# Mutating a minibinder against a DUF4440 protein

The target was a DUF4440 domain-containing protein from Microbacteriaceae: MSSPAMSHETVDAAEDRLLDAMRASDVDALGQLLAPELIFTTPEGSIISRDEDLGAHSSGTTKFESIAEISRSTLAFAGGAQTRSVVDVVVIDHGKRIEARLQYVRSWQRIAGRWMVVSGSATLAPAPNA

The starting binder was a 71-residue minibinder: SLEEIRREVREFVRRQAARAGLSPEEYEEVLEQMLELIEHYEPEPDLEEFLQFFYAFVIALARVIARRRRQ

Computed backbone of the complex, before any changes:
Amino acid sequence: MSSPAMSHETVDAAEDRLLDAMRASDVDALGQLLAPELIFTTPEGSIISRDEDLGAHSSGTTKFESIAEISRSTLAFAGGAQTRSVVDVVVIDHGKRIEARLQYVRSWQRIAGRWMVVSGSATLAPAPNA
Amino acid sequence: SLEEIRREVREFVRRQAARAGLSPEEYEEVLEQMLELIEHYEPEPDLEEFLQFFYAFVIALARVIARRRRQ
């Protein structure tokens, strides 16, 4: 029985589920996809934890009005994967509406049979007419 | 250079493995994943941004592995 082939497709499916959960502020789904050890770096350089990210969604401090994926590349390796994507977002953050193009880099680990994000970053990506 | 990156990653992994109390096998697990990730590093990203990502990943992964032992 081979598990590795499913893990590569599964990480892309996990990334899709993560984006859907972000769009919906689905804290339960986010909690299943983010490792307790999560270290995430925002475009502003701030470090946030899993519980801080979940809290931002549950409180409405962060609300993605749209996430449009422009591109994604996935690198799979033993026990893990890295996804790199460029997205256009419209997000309400601390009451401010922000439109931006972001690059997300996420490191995924297969933990207890599930893909979970253990680290990641979002940085501003060059817009096509920038 | 790539060799400089590998040297820095090995040293950082060693420090974080020691802080987390990882066994030699657990240290090798973290190191192997980091070296594999470096093999696919694209040189265009800034080195400092790349290293910051590695540092965060190493810290998080070491904690994940340490948590497995407590469970």

The site lay mostly on the target's beta strands, where hydrophobic I39, L75, F77, V105 and V118 mixed with polar Q82, S107, Q109 and S119. The binder's second helix lay against target L75, F77 and Q82, while its third ran across the strands to a target loop containing P36 and E37. All structures and binding outcomes described here were computed, not measured.

Each variant was compared with its parent sequence, the best design up to that point.

## R67->N

This variant was predicted to bind much more weakly and was dropped. Binder R67, late in helix 3, had rested against target P36 and E37 and formed a salt bridge with the glutamate. Asparagine is shorter and uncharged, so losing that pairing was a plausible cause, although the variant could not be placed reliably on the target.

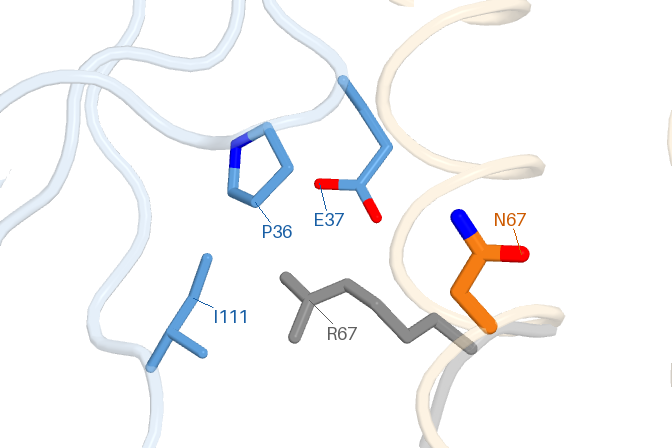
R67->N overlaid on the parent's pose, with the old side chain in gray, the new one in orange, and target P36, E37 and I111 in blue. Throughout, dashed lines are the polar contacts of just the one model drawn; the text follows the consensus of the predictions, so the two can differ.

## L37->I

This helix 2 mutation was predicted to stabilize the complex and was carried forward. Leucine had touched target Q82, whereas isoleucine leaned on target F77. Isoleucine branches closer to the backbone, and its shape may have let it trade a polar neighbor for a better-matched aromatic one.

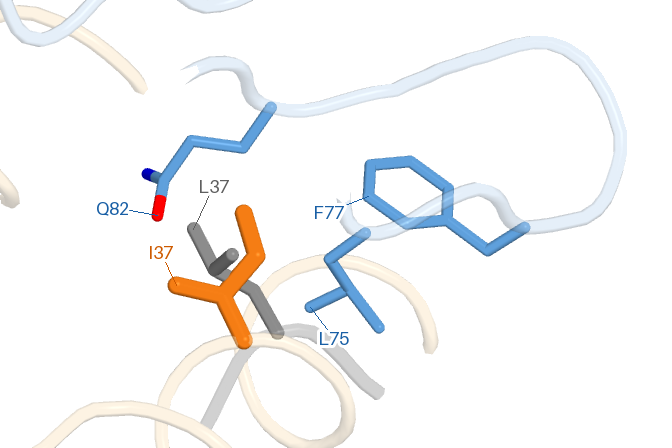
L37->I beside target L75, F77 and Q82.

## I37->L, A56->N and A66->R

The combination was computed to be unfavorable, and the parent sequence stayed. Restoring leucine moved binder position 37 from target F77 back to Q82. In helix 3, N56 kept alanine's contact with target I39 and added a hydrogen bond to target T41, while position 66 made no lasting contact either way. Binder V64 also lost touch with target V118. Undoing L37->I probably contributed, and the new hydrogen bond did not make up the difference.

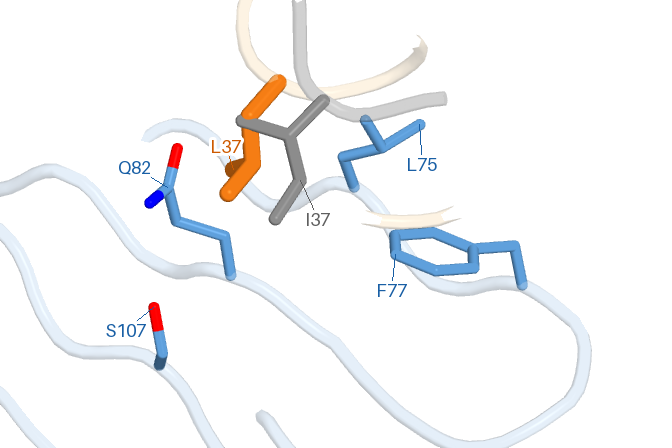
I37->L with target L75, F77, Q82 and S107.

## Y41->L and L61->I

Together these mutations were predicted to destabilize the complex severely, and neither was kept. Y41, in a binder loop, had lain against target R84, and L61 in helix 3 against target Q109. The variant gave no trustworthy binding geometry, so its contacts could not show which change mattered.

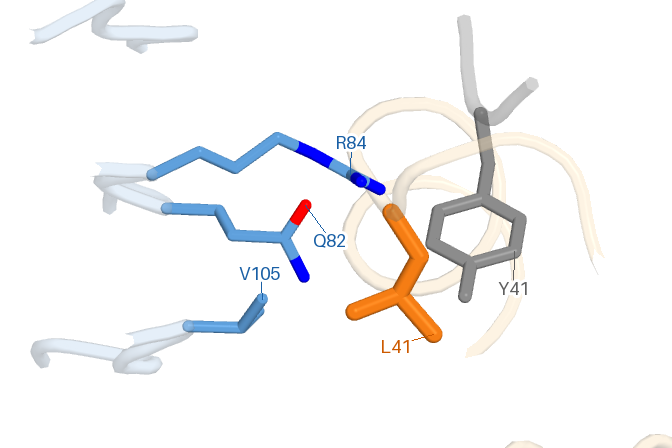
Y41->L superimposed on the parent's pose, near target Q82, R84 and V105.

## V64->K and R67->Y

Predicted binding was far weaker with this pair, which was discarded. Binder V64 had nestled against target E37, I111 and V118, close to R67's salt bridge. No dependable arrangement emerged for the variant. Lysine would bring a charge to a partly hydrophobic patch, and tyrosine could not replace arginine's charge, so either may have hurt.

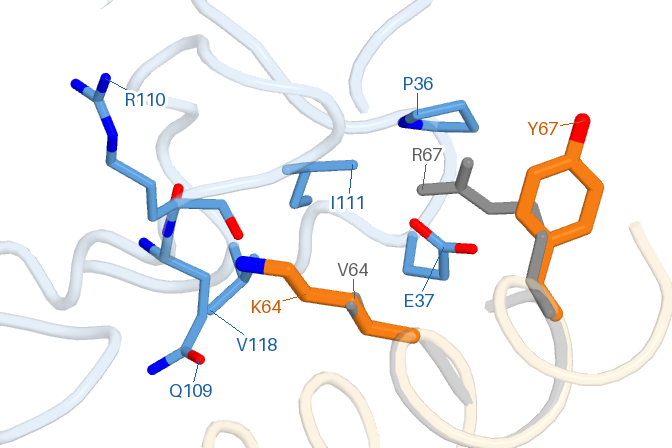
V64->K and R67->Y overlaid on the parent's pose, with target P36, E37, I111 and V118.

## I37->M, A56->P and F57->H

This set was computed to be strongly unfavorable and was left behind. In the parent sequence, binder I37 had met target F77, binder A56 had met target I39, and binder F57 had covered target S107, V118 and S119. The variant's placement was uncertain. Proline tends to disrupt helices and histidine is more polar than phenylalanine, but the mutations' effects could not be separated.

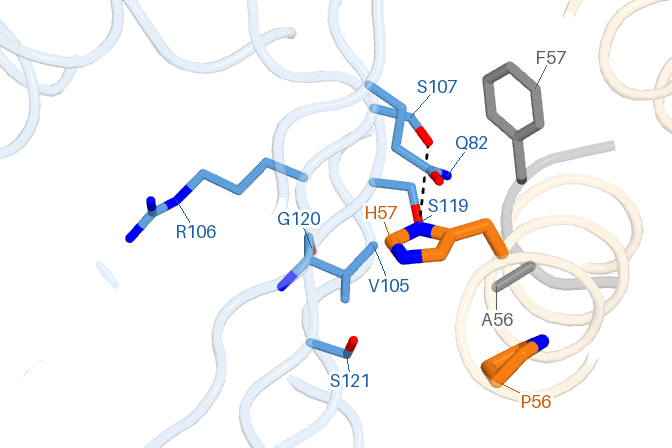
F57->H and A56->P near target V105, S107, S119 and G120.

## E32->R and E36->Y

With these helix 2 mutations, the binder was predicted to bind more tightly, and it became the parent sequence. Binder E36 had touched target F77, and tyrosine reached target L75 as well. Position 32 had no persistent contact before or after, and binder F57 lost its contact with target S119. An aromatic ring plausibly suited this hydrophobic patch, though the charge reversal at 32 may also have contributed.

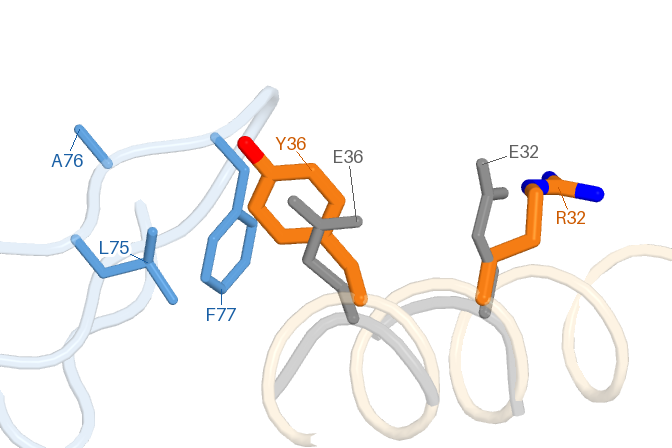
E36->Y and E32->R with target L75, A76 and F77.

## F53->E and F57->R

Replacing both helix 3 phenylalanines was predicted to destabilize the complex greatly, so the parent sequence was retained. Binder F53 had pressed against target Q82 and V105, but glutamate only grazed target S121. Arginine at 57 left target S107 and V118 to touch and hydrogen bond with S119. The binder shifted, separating its Y41 from target R84 and its A60 from target V118. Losing both rings may have left the helix without an anchor.

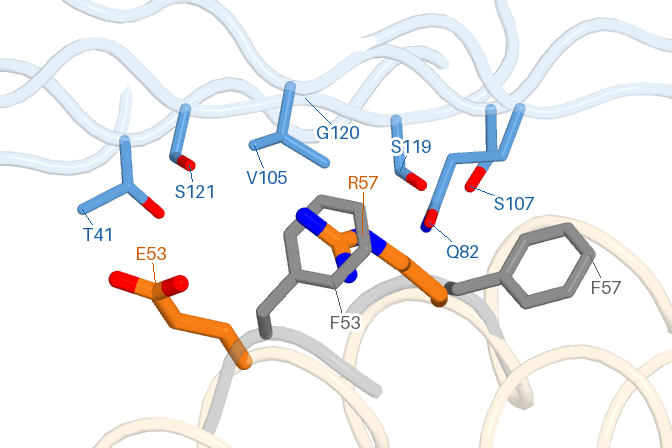
F57->R and F53->E among target Q82, V105, S107, S119 and S121.

## F53->E, F54->I and A56->V

This variant was predicted to bind much more tightly, and all three mutations entered the parent sequence. Binder E53 gave up phenylalanine's contact with target Q82, but lay against target V105 and S119 and hydrogen bonded to S107 and S119. Binder F54 had only brushed target Q82, and I54 had no regular partner. V56 kept alanine's contact with target I39, offering a larger hydrophobic surface. Elsewhere, binder I37 gained target L75 and binder F57 gained target Q109.

Serine hydroxyls are good partners for a carboxylate, and keeping F57 may have positioned the glutamate to use them this time. Still, no single mutation could be credited with the gain.

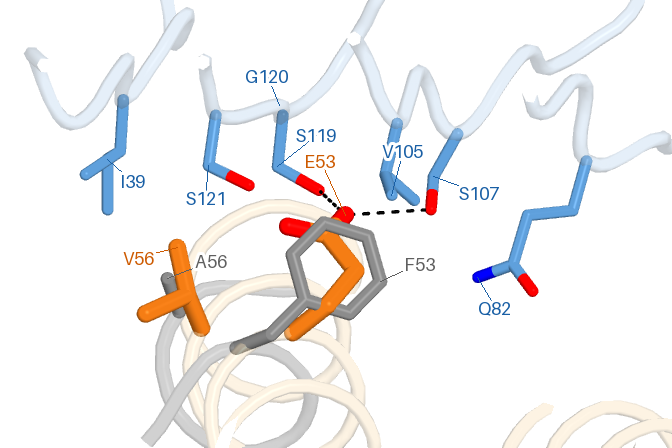
F53->E and A56->V with target I39, V105, S107 and S119.

## Y36->E and E49->A

These mutations were computed to be roughly neutral and were not adopted. Glutamate at binder position 36 kept target F77 but lost L75, and alanine at 49, in helix 3, gave up target T123. Binder E53 also stopped packing against target S119, as did binder V64 against target V118. The contacts did not explain why these losses cost so little, and the result cast doubt on how much Y36 itself contributed.

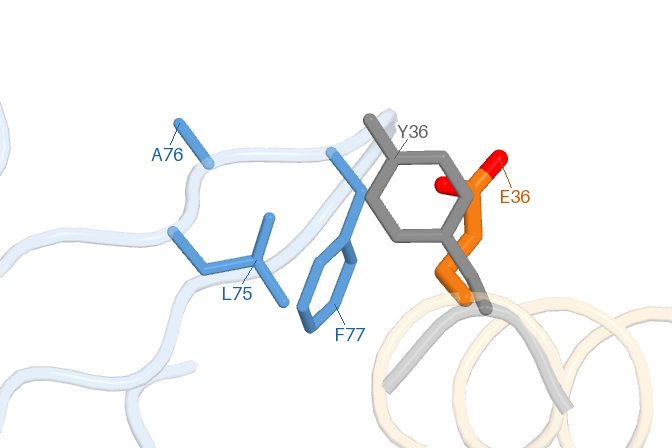
Y36->E next to target L75, A76 and F77.

## M34->A, F57->R and R63->K

Much weaker binding was predicted for this variant, which was set aside. Binder M34, in helix 2, had made no consistent target contact. Binder F57 had sat on target S107, Q109 and V118, and binder R63 on target E37. With no reliable model of the new interface, the loss of F57's ring was only a suspect.

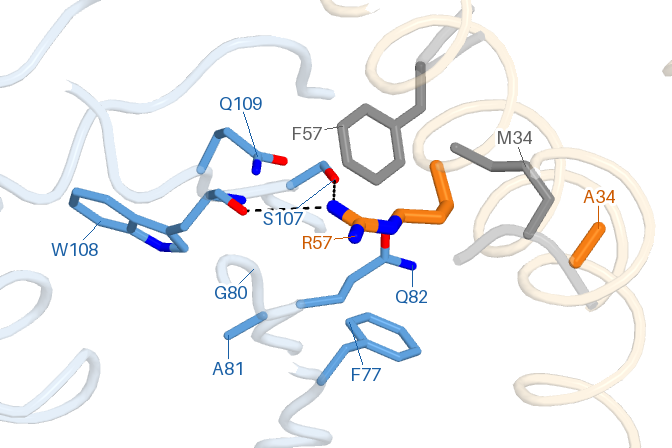
F57->R and M34->A with target F77, Q82, S107 and Q109.

## P24->E, Y36->E and F57->R

This trio was computed to be highly unfavorable, leaving the parent sequence unchanged. Position 24, in binder helix 2, had no stable target contact in either form, and binder E36 again reached target F77 but not L75. Binder R57 replaced the ring's packing with hydrogen bonds to target Q82, S107 and the V105 backbone.

Binder R32 gained a hydrogen bond to the backbone of target A78, and binder E53 gained one to target S121. However, E53 lost target V105 and S107, and binder I37 lost target L75. The new polar contacts apparently did not repay what was displaced.

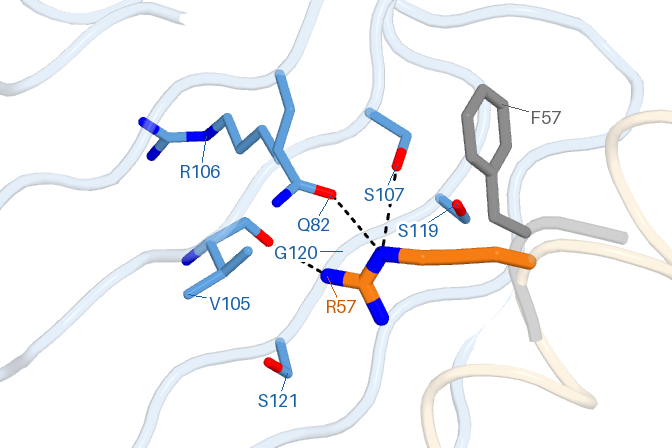
F57->R beside target Q82, V105, S107 and S121.

## F57->R

Alone, this mutation was predicted to destabilize the complex sharply, and it was rejected. Where phenylalanine had covered target S107, Q109 and V118, arginine lay along V105 and G120 and hydrogen bonded to S107, S121 and the V105 backbone. The binder moved: its E53 exchanged target V105 and S107 for a hydrogen bond to S121, and its I37 lost target L75.

Arginine here was therefore enough to cause a large predicted loss. Likely reasons were the missing aromatic packing, the cost of partly burying a charge, and competition with binder E53 for target S107.

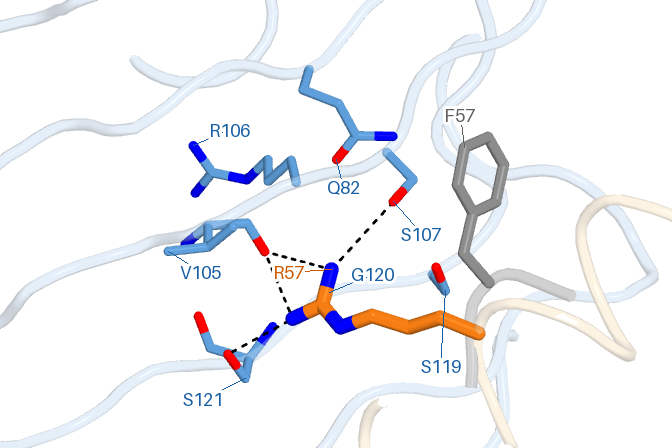
F57->R with target V105, S107, G120 and S121.

## Y41->L

This loop variant was predicted to bind more weakly, so tyrosine stayed. In this parent sequence, Y41 had no sustained target contact, and leucine only skimmed target R84. Yet binder I37 lost target L75, and binder E53 no longer packed against target S119. Direct contacts did not explain the result; tyrosine may have helped hold the neighboring helices in place.

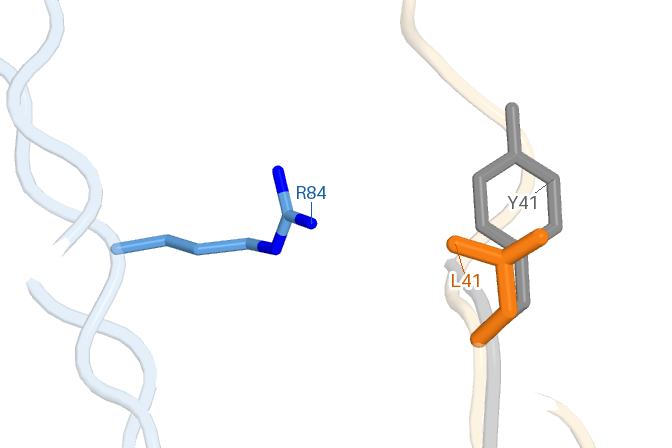
Y41->L near target R84.

## I37->L, Y41->L and F57->R

Combining these mutations was computed to be very unfavorable, and none was retained. Binder L37 kept target F77 and Q82 but lost L75, while binder L41 made only glancing contact with target Q82 and R84. Binder R57 traded the ring's packing for contact with target V105 and hydrogen bonds to Q82 and S107. Binder E53 left target S107 and S119 for S121. The pattern resembled F57->R alone, which could have accounted for much of the loss.

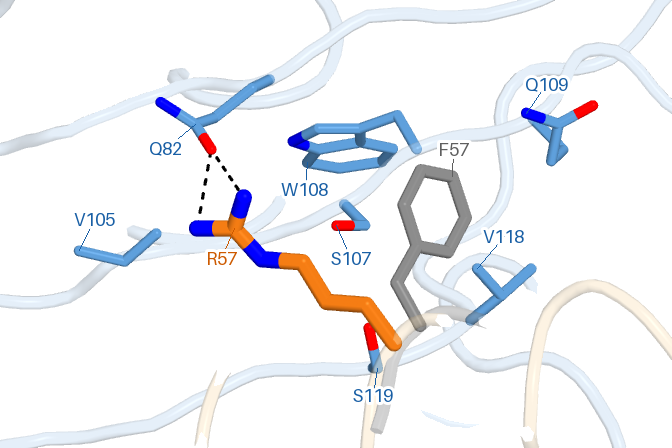
F57->R among target Q82, V105, S107, Q109 and V118.

## Y36->I, E53->T and I59->W

This variant was predicted to bind far more weakly and was not kept. Binder I36 touched target F77 but missed L75. Threonine at 53 lost glutamate's packing and its hydrogen bonds to target S107 and S119, scarcely reaching S121. In helix 3, W59 met target I39 as isoleucine had. Binder A60 lost target I39 and binder I37 lost target L75, although binder F57 gained target S119. Threonine may have been too short, or tryptophan too bulky, but neither was tested alone.

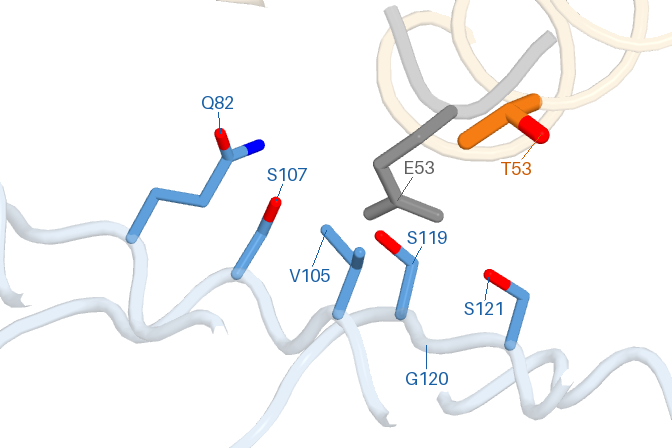
E53->T with target V105, S107, S119 and S121.

## The resulting design

The best design overall was this sequence: SLEEIRREVREFVRRQAARAGLSPEEYEEVLRQMLYIIEHYEPEPDLEEFLQEIYVFVIALARVIARRRRQ

It carried E32->R, E36->Y, L37->I, F53->E, F54->I and A56->V. Its interface was modelled with confidence, and it was predicted to bind much more tightly than the starting binder.

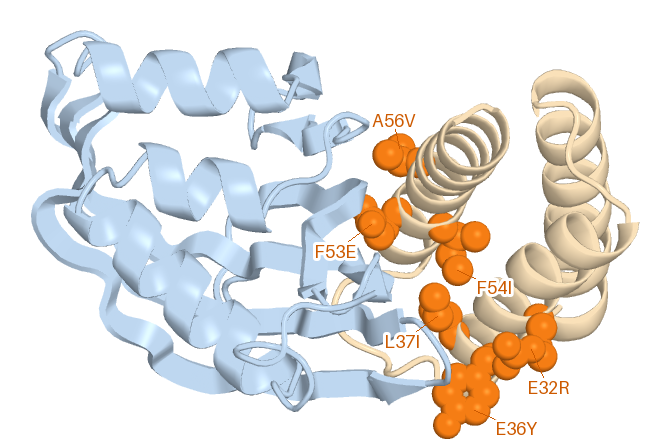
The whole final complex, with the target in pale blue, the binder in pale orange, and side chains that differ from the start as orange spheres.

## What this target wants from a binder

The predictions favored phenylalanine at binder position 57, lying over target S107, Q109 and V118. Beside it, they favored glutamate at 53, hydrogen bonded to target S107 and S119, as part of a set with binder I54 and V56. Further along helix 3, the best design covered target I39, I111 and V118 with aliphatic side chains at 56, 59, 60 and 64, and paired arginine at 67 with target E37.

On helix 2, the predictions preferred isoleucine to leucine at 37, facing target L75 and F77. Tyrosine at 36 fitted that patch too, though glutamate was tolerated alongside E49->A. In the binder's loop, tyrosine was preferred to leucine at 41.

The clearest changes to avoid were arginine at 57 and asparagine at 67, each of which caused a large predicted loss alone. New hydrogen bonds did not ensure tighter predicted binding: they accompanied a gain only when the surrounding hydrophobic packing stayed in place.